Scientist: The target is the spore protease YyaC from Proteinivoraceae: MLSFFSKPDKKLYSNRVDCSSSNCYFTLKNNLLDYIHTVKTDWSDIVIMCIGTDRSTGDSLGPLVGSKIERLNDLDNIHVMGTLDDPVHAANLEEKLESIPKLKNPLVIAIDACLGSMDNVSTVSVGIGSLKPGAGVKKNLPEVGHIYITGVVNVGGFMEYFVLQNTRLAIVMKMANVIAKALESTVLDLTLLNTKKKA

The starting design is an 82-residue minibinder: MSEEEIAKKTIDELIEEAGGDDEIFFLYLLIHIKSNYPNKSLSEKVKLAKKWFRKHIRKKGEEVDEEKEAKYFELFAILMGQ

Backbone model:
């Protein structure tokens, strides 16, 4: 499969924010709006691809976000993919991606958990570019998205499967709540702006 | 085995229950030390974990791998502090 999302080669715009900070929601929302307008000035649809499963707490960030914002699917041209009940994961990722090129001009936002340095645990990064889903040791998965959101759920580099299984759900839920709130607000703002343009 | 059962067992019992599996015994140490020594400092908890992990390794008839051991106890300290 050719990578639909292989540009740009380097991430030009990114920001990291601590999910426990009082301004995390507003920072994420402002970054999302800014980066979306930077990477795409016109789009027909928004796809929010929430990657992960509930088989470990550390990998559940994406589907938790997706389940929290799933009702956005009731809006025209908004597509939330990946929930606790219907996850997007390694075994079905390519199938889920095949539907996206059929949209006229989609803007794709990809969400996934990651492992990182201790200092970055509980931070959320947002940026322009794609992400490679689930840093599994055996997985060679395609890159996803024009805009990425990643949450550092725990430390990486040693016993990563064990670490994912033993990640506190409280940390993951806190990140999921703020990401879901920022995404919902961003999508609603973008939908209202498009409606005003057509009027 | 439940977290309550792990907390109540002796270290020698937990070594036997792990069956030579390093990751399973590491999990037992996290639970057991958190449950039985809540008032010890992080440094003291790491020292206990190191002592008992080495006992587990030696009971398997293996020699301690210092590099791998250091990774285990860096991770132990991080997870115990969460």
């Amino acid at each position: 499969m050719l990578s639909f999302f292989s540009k740009p080669d380097k991430k030009l715009y990114s920001n990291r924010v601590d999910c426990s900070s009082s301004n995390c929601y507003f920072t994420l929302k402002n970054n999302l709006l800014d980066y979306i307008h930077t990477v795409k000035t016109d789009w027909s649809d928004i796809v929010i691809m929430c990657i992960g499963t509930d088989r470990s707490t550390g990998d559940s960030l994406g589907p938790l976000v997706g389940s929290k914002i799933e009702r956005l699917n009731d809006l025209d041209n908004i597509h939330v993919m990946g929930t606790l009940d219907d996850p997007v994961h390694a075994a079905n990722l390519e199938e889920k991606l095949e539907s996206i090129p059929k949209l006229k001009n989609p803007l794709v936002i990809a969400i996934d958990a990651c492992l990182g340095s201790m200092d970055n645990v509980s931070t959320v990064s947002v940026g322009i570019g794609s992400l490679k889903p689930g840093a599994g040791v055996k997985k060679n998965l395609p890159e996803v998205g024009h805009i990425y959101i990643t949450g550092v759920v725990n430390v990486g580099g040693f016993m990563e499967y064990f670490v994912l299984q033993n990640t506190r759900l409280a940390i993951v839920m806190k990140m999921a709540n703020v990401i879901a709130k920022a995404l919902e607000s961003t999508v609603l703002d973008l939908t209202l702006l498009n409606t005003k343009k057509k009027a | 085995m439940s977290e309550e059962e792990i907390a109540k067992k002796t270290i020698d019992e937990l070594i036997e229950e792990a069956g030579g599996d390093d990751e399973i015994f590491f999990l037992y140490l996290l639970i057991h030390i958190k449950s039985n020594y809540p008032n010890k400092s992080l440094s003291e908890k790491v020292k206990l974990a190191k002592k008992w992990f080495r006992k587990h390794i030696r009971k398997k008839g293996e020699e301690v791998d210092e590099e791998k051991e250091a990774k285990y106890f860096e991770l132990f300290a991080i997870l115990m502090g969460q």

How does it sit on the target?

Colleague: All the structures and outcomes here are computed predictions, not measurements. From binder helix 3, Glu23, Phe26, Leu27 and Leu30 together cover the target's Met159 and Phe162. From helix 5, Lys71, Tyr72 and Leu75 gather around target Phe158, Ile78 meets target Met118 and Val155, and Leu79 rests on target Phe162. The binder's last residue, Gln82, hydrogen-bonds to target Asn154.

Scientist: In the first round, would L75F be preferred over the starting design?

Colleague: No, the start is predicted to bind better and remains the current lead. Binder Leu75 nestles among target Phe158, Met159 and Val163, whereas the variant has no reliable placement. Phenylalanine is also hydrophobic, so its larger, rigid ring is the likely problem.

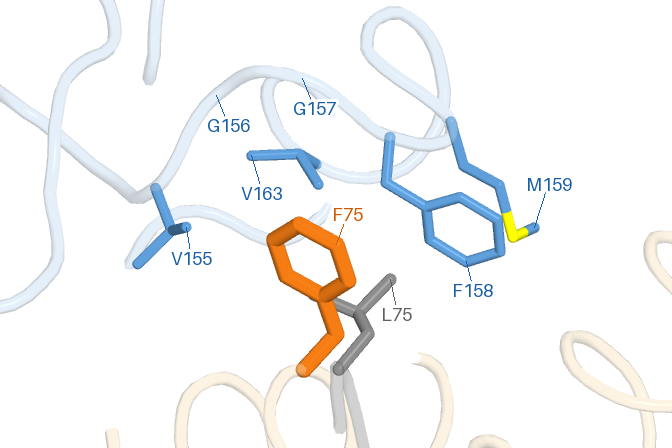
L75F near target Phe158, Met159 and Val163, with the old side chain gray, the new one orange and target residues blue. Throughout, dashed lines are the polar contacts of just the one model drawn; the text counts only contacts that most of the models share.

Scientist: What does A7S do to binding?

Colleague: It leaves predicted binding about unchanged and is not kept. Neither alanine nor serine at this helix 1 position touches the target consistently. Binder Gln82 gains a contact with target Arg168, without evident benefit.

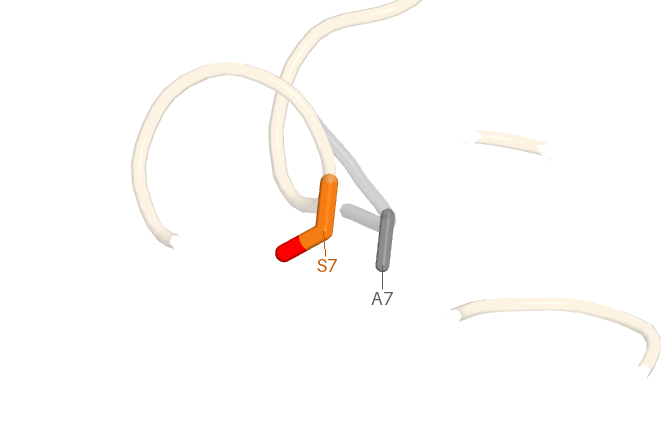
A7S, with no target residue close enough to draw.

Scientist: Suppose L27Q is present. Is this a poorer binder?

Colleague: No, it is predicted to be a better one, and it becomes the current lead. Both side chains lie against target Phe162, so the contacts don't explain the gain. Perhaps glutamine's polar amide suits a partly exposed spot while its methylenes still meet the ring.

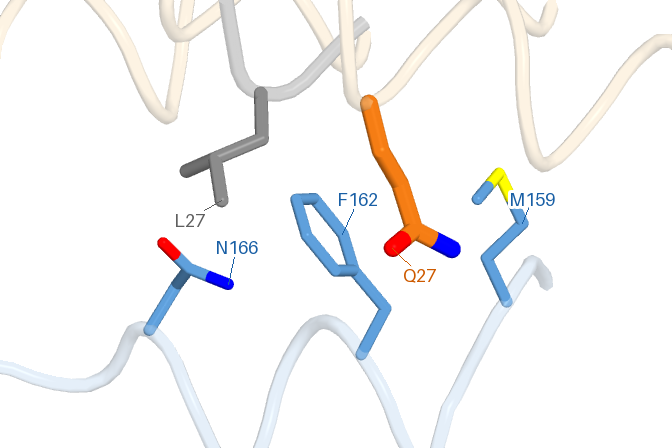
L27Q beside target Met159, Phe162 and Asn166.

Scientist: Which way does affinity move with K71P?

Colleague: Upward in the predictions, so Pro71 joins Gln27 in the current lead. Like lysine, proline touches target Phe158 from helix 5. A compact, uncharged ring may make a better partner for that aromatic side chain than a flexible, charged chain does.

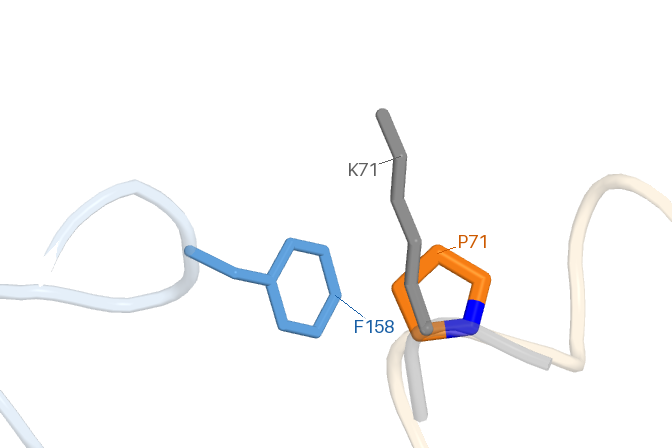
K71P beside target Phe158.

Scientist: How does E23S compare with the current lead?

Colleague: Its predicted affinity falls far short. Binder Glu23 lies along target Met159, and with serine the model cannot settle on a bound arrangement. Serine may be too short to replace the packing offered by glutamate's carbon chain.

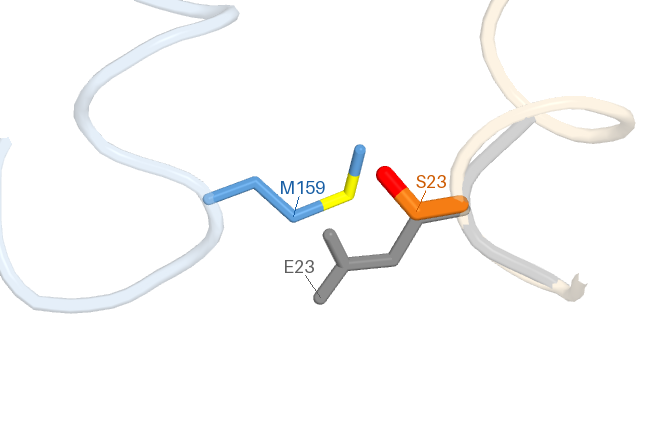
E23S laid onto the earlier design's pose, beside target Met159.

Scientist: Should E23M count as a downgrade?

Colleague: Yes, a large one in predicted binding. Methionine is long enough to reach target Met159 in principle, yet no convincing complex emerges. Taken with serine, this suggests that length alone is insufficient and that glutamate's charge matters. The binder keeps Glu23.

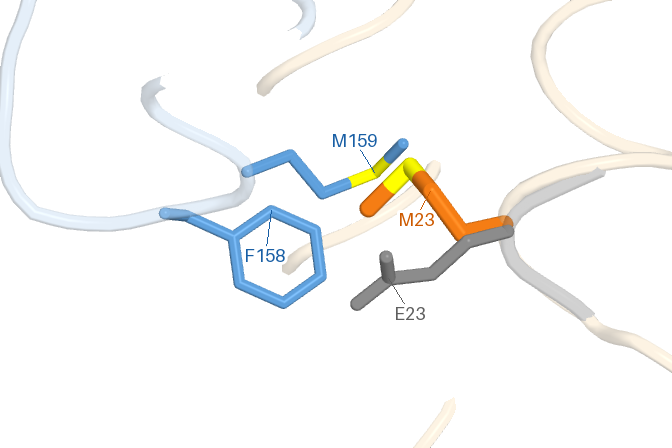
E23M laid onto the earlier design's pose, beside target Phe158 and Met159.

Scientist: Would Q27F be preferred for engaging the target?

Colleague: No, the current lead is expected to bind better. The new ring still touches target Phe162, but binder Leu30 loses its contact with that residue, while binder Gln82 gains a backbone hydrogen bond to target Arg168. The ring may crowd its neighbor, and glutamine now ranks above both hydrophobic alternatives.

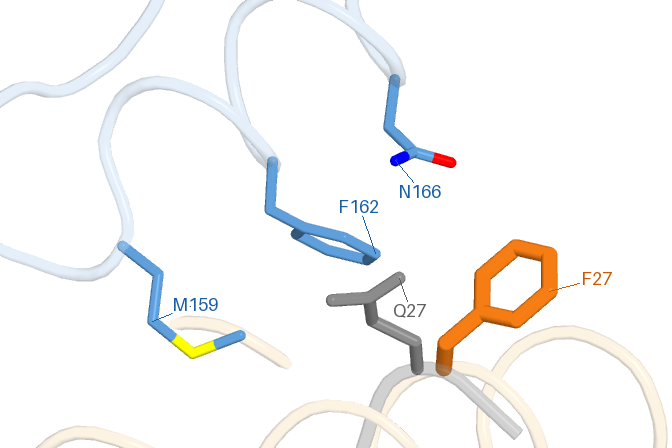
Q27F beside target Met159, Phe162 and Asn166.

Scientist: Explain what L75W does to binding.

Colleague: It severely impairs predicted binding, leaving the binder's position uncertain. As with phenylalanine, the space among target Phe158, Met159 and Val163 seems ill suited to an aromatic ring, and tryptophan is bulkier still.

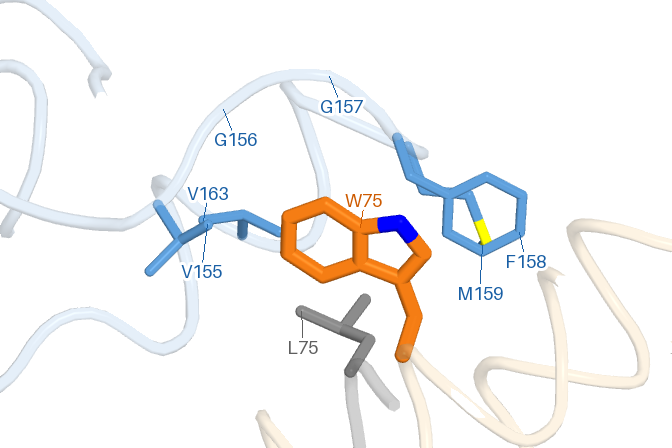
L75W near target Val155, Phe158, Met159 and Val163.

Scientist: Suppose the mutation is L75D. Does the binder become poorer?

Colleague: Yes, much poorer by prediction, again without a dependable pose. Bulk is unlikely to be the cause here. Aspartate would remove leucine's hydrophobic surface and put a charge among the same nonpolar target residues, which is probably costly.

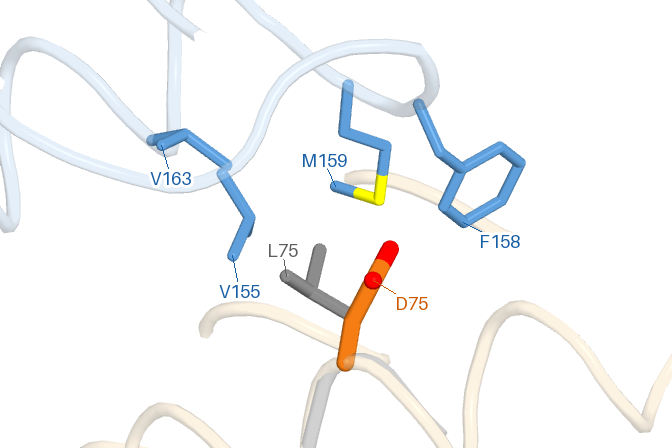
L75D laid onto the earlier design's pose, near target Phe158, Met159 and Val163.

Scientist: The next round pairs L30Y with I31Y. Where does affinity go?

Colleague: Sharply upward in the predictions, and both helix 3 mutations enter the current lead. Binder Tyr30 keeps leucine's contact with target Phe162. Ile31 has no consistent target contact, but Tyr31 reaches target Phe162 and Asn166 and hydrogen-bonds to the latter. Binder Gln27 also picks up target Met159, and binder Gln82 makes a backbone hydrogen bond to target Arg168. Tyrosine's ring and hydroxyl plausibly suit this mixed aromatic and polar patch, though the round cannot divide the credit between the mutations.

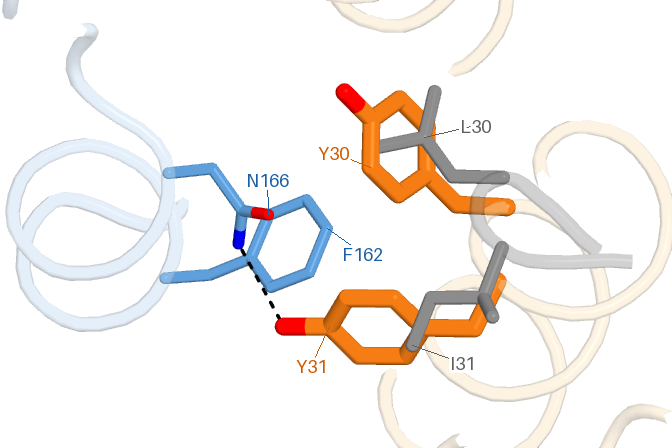
L30Y and I31Y beside target Phe162 and Asn166.

Scientist: How does P71V measure up to that design?

Colleague: It falls far below it in modelled affinity. Binder Pro71 sits against target Phe158, but the valine variant cannot be placed with confidence. Being small and nonpolar is apparently not enough, and proline's shape or backbone constraint may matter.

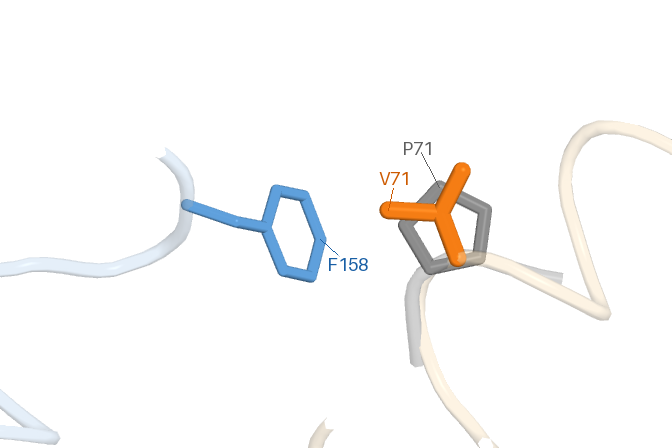
P71V laid onto the earlier design's pose, beside target Phe158.

Scientist: Is Y72I together with L79H a downgrade?

Colleague: Yes, a steep predicted downgrade, with no trustworthy pose. In the current lead, Tyr72 covers target Phe158 and Met159, and Leu79 meets target Phe162. Losing a broad ring or adding a polar one could each disturb helix 5's packing, and neither mutation can be singled out.

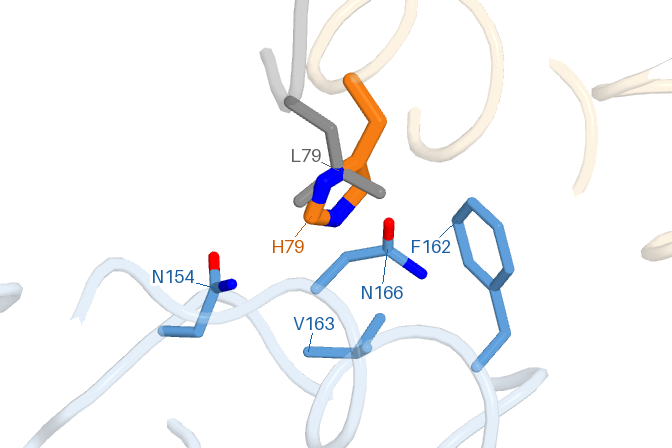
L79H near target Asn154, Phe162, Val163 and Asn166.

Scientist: Would P71T be favored over the current lead?

Colleague: No, the current lead is predicted to bind far better. Proline's contact with target Phe158 gives way to an uncertain complex. Threonine and valine both branch next to the backbone, unlike proline or the original lysine, so that shape may fit this part of the helix badly.

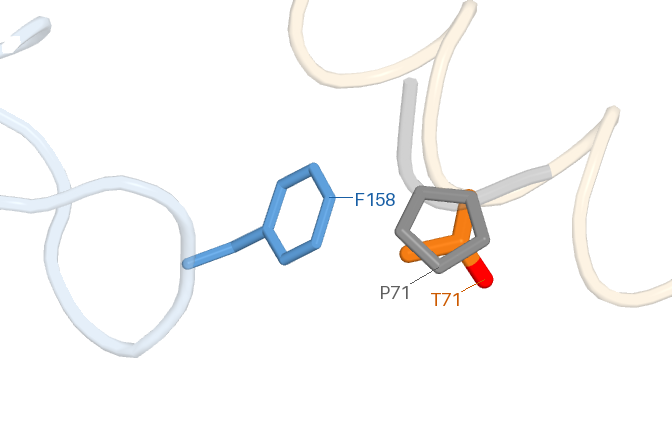
P71T laid onto the earlier design's pose, beside target Phe158.

Scientist: What do Y30R and L75R do together?

Colleague: They greatly weaken computed binding, and no clear docking remains. Binder Tyr30 lies on target Phe162, and Leu75 among target Phe158, Met159 and Val163. Long, charged arginines probably suit these surfaces poorly. That fits the other Leu75 replacements, but neither mutation is isolated here.

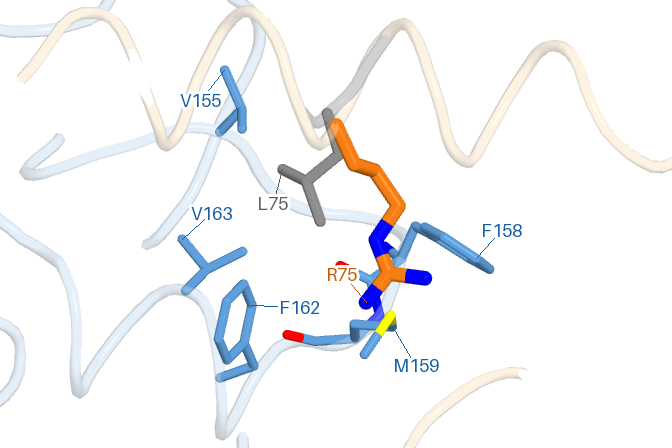
L75R laid onto the earlier design's pose, near target Phe158, Met159, Phe162 and Val163.

Scientist: With F73Y, would this be a poorer binder?

Colleague: No, it is predicted to be about as good, and the current lead stands. Although binder position 73 is on helix 5, neither ring makes steady contact with the target, so the added hydroxyl presumably has little to affect.

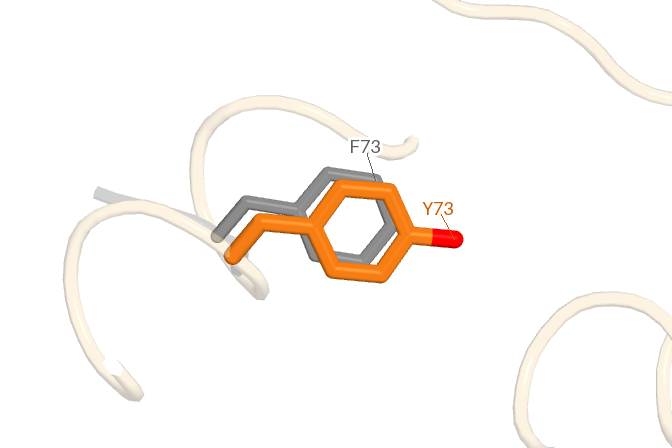
F73Y, with no target residue near enough to show.

Scientist: In which direction does L79F move affinity?

Colleague: Far downward, according to the predictions. Binder Leu79 leans on target Phe162, and the variant has no well-defined binding position. Aromatic rings can pair favorably, but there may be no room for one here.

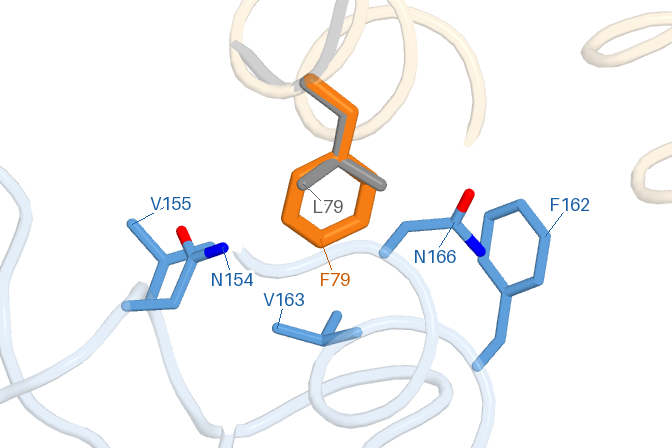
L79F near target Val155, Phe162, Val163 and Asn166.

Scientist: How does Y30I compare with the current lead?

Colleague: It trails by a wide margin in predicted affinity. Isoleucine still touches target Phe162, but binder Tyr31 stops packing against target Asn166, which binder Leu79 now contacts. The Tyr30 ring may therefore both cover Phe162 and help position its neighbor.

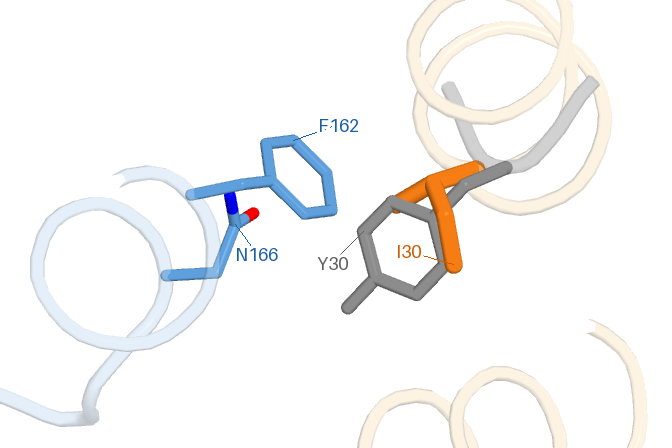
Y30I beside target Phe162 and Asn166.

Scientist: Which design ranks best overall?

Colleague: The one carrying L27Q, L30Y, I31Y and K71P: MSEEEIAKKTIDELIEEAGGDDEIFFQYLYYHIKSNYPNKSLSEKVKLAKKWFRKHIRKKGEEVDEEKEAPYFELFAILMGQ

It is predicted to bind far better than the start, with a confidently modelled interface.

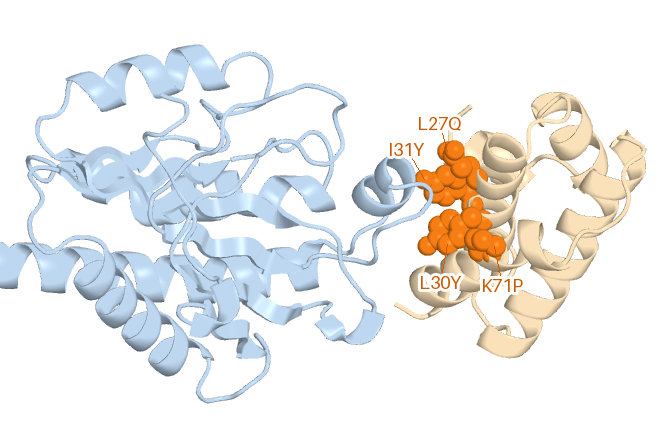
The whole final complex, with the target pale blue, the binder pale orange and side chains that differ from the start as orange spheres.

Scientist: What does this target want from a binder?

Colleague: The predictions favor two helices fitted closely around the target's hydrophobic Phe158, Met159 and Phe162. On binder helix 3, that means glutamate at 23, polar glutamine at 27, and tyrosines at 30 and 31 against target Phe162, with Tyr31 hydrogen-bonding to target Asn166. On helix 5, they favor proline at 71 and medium-sized, nonpolar leucines at 75 and 79. Binder Phe26, Tyr72 and Ile78 add packing, and Gln82 hydrogen-bonds to target Asn154 and Arg168, though none of these is varied alone.

They disfavor aromatic rings at binder positions 27, 75 and 79, charge at 75, valine or threonine at 71, serine or methionine at 23, and isoleucine at 30. Small changes away from the contact surface make little difference. Although the patch is hydrophobic, predicted binding appears to depend more on each side chain's fit than on added hydrophobic bulk.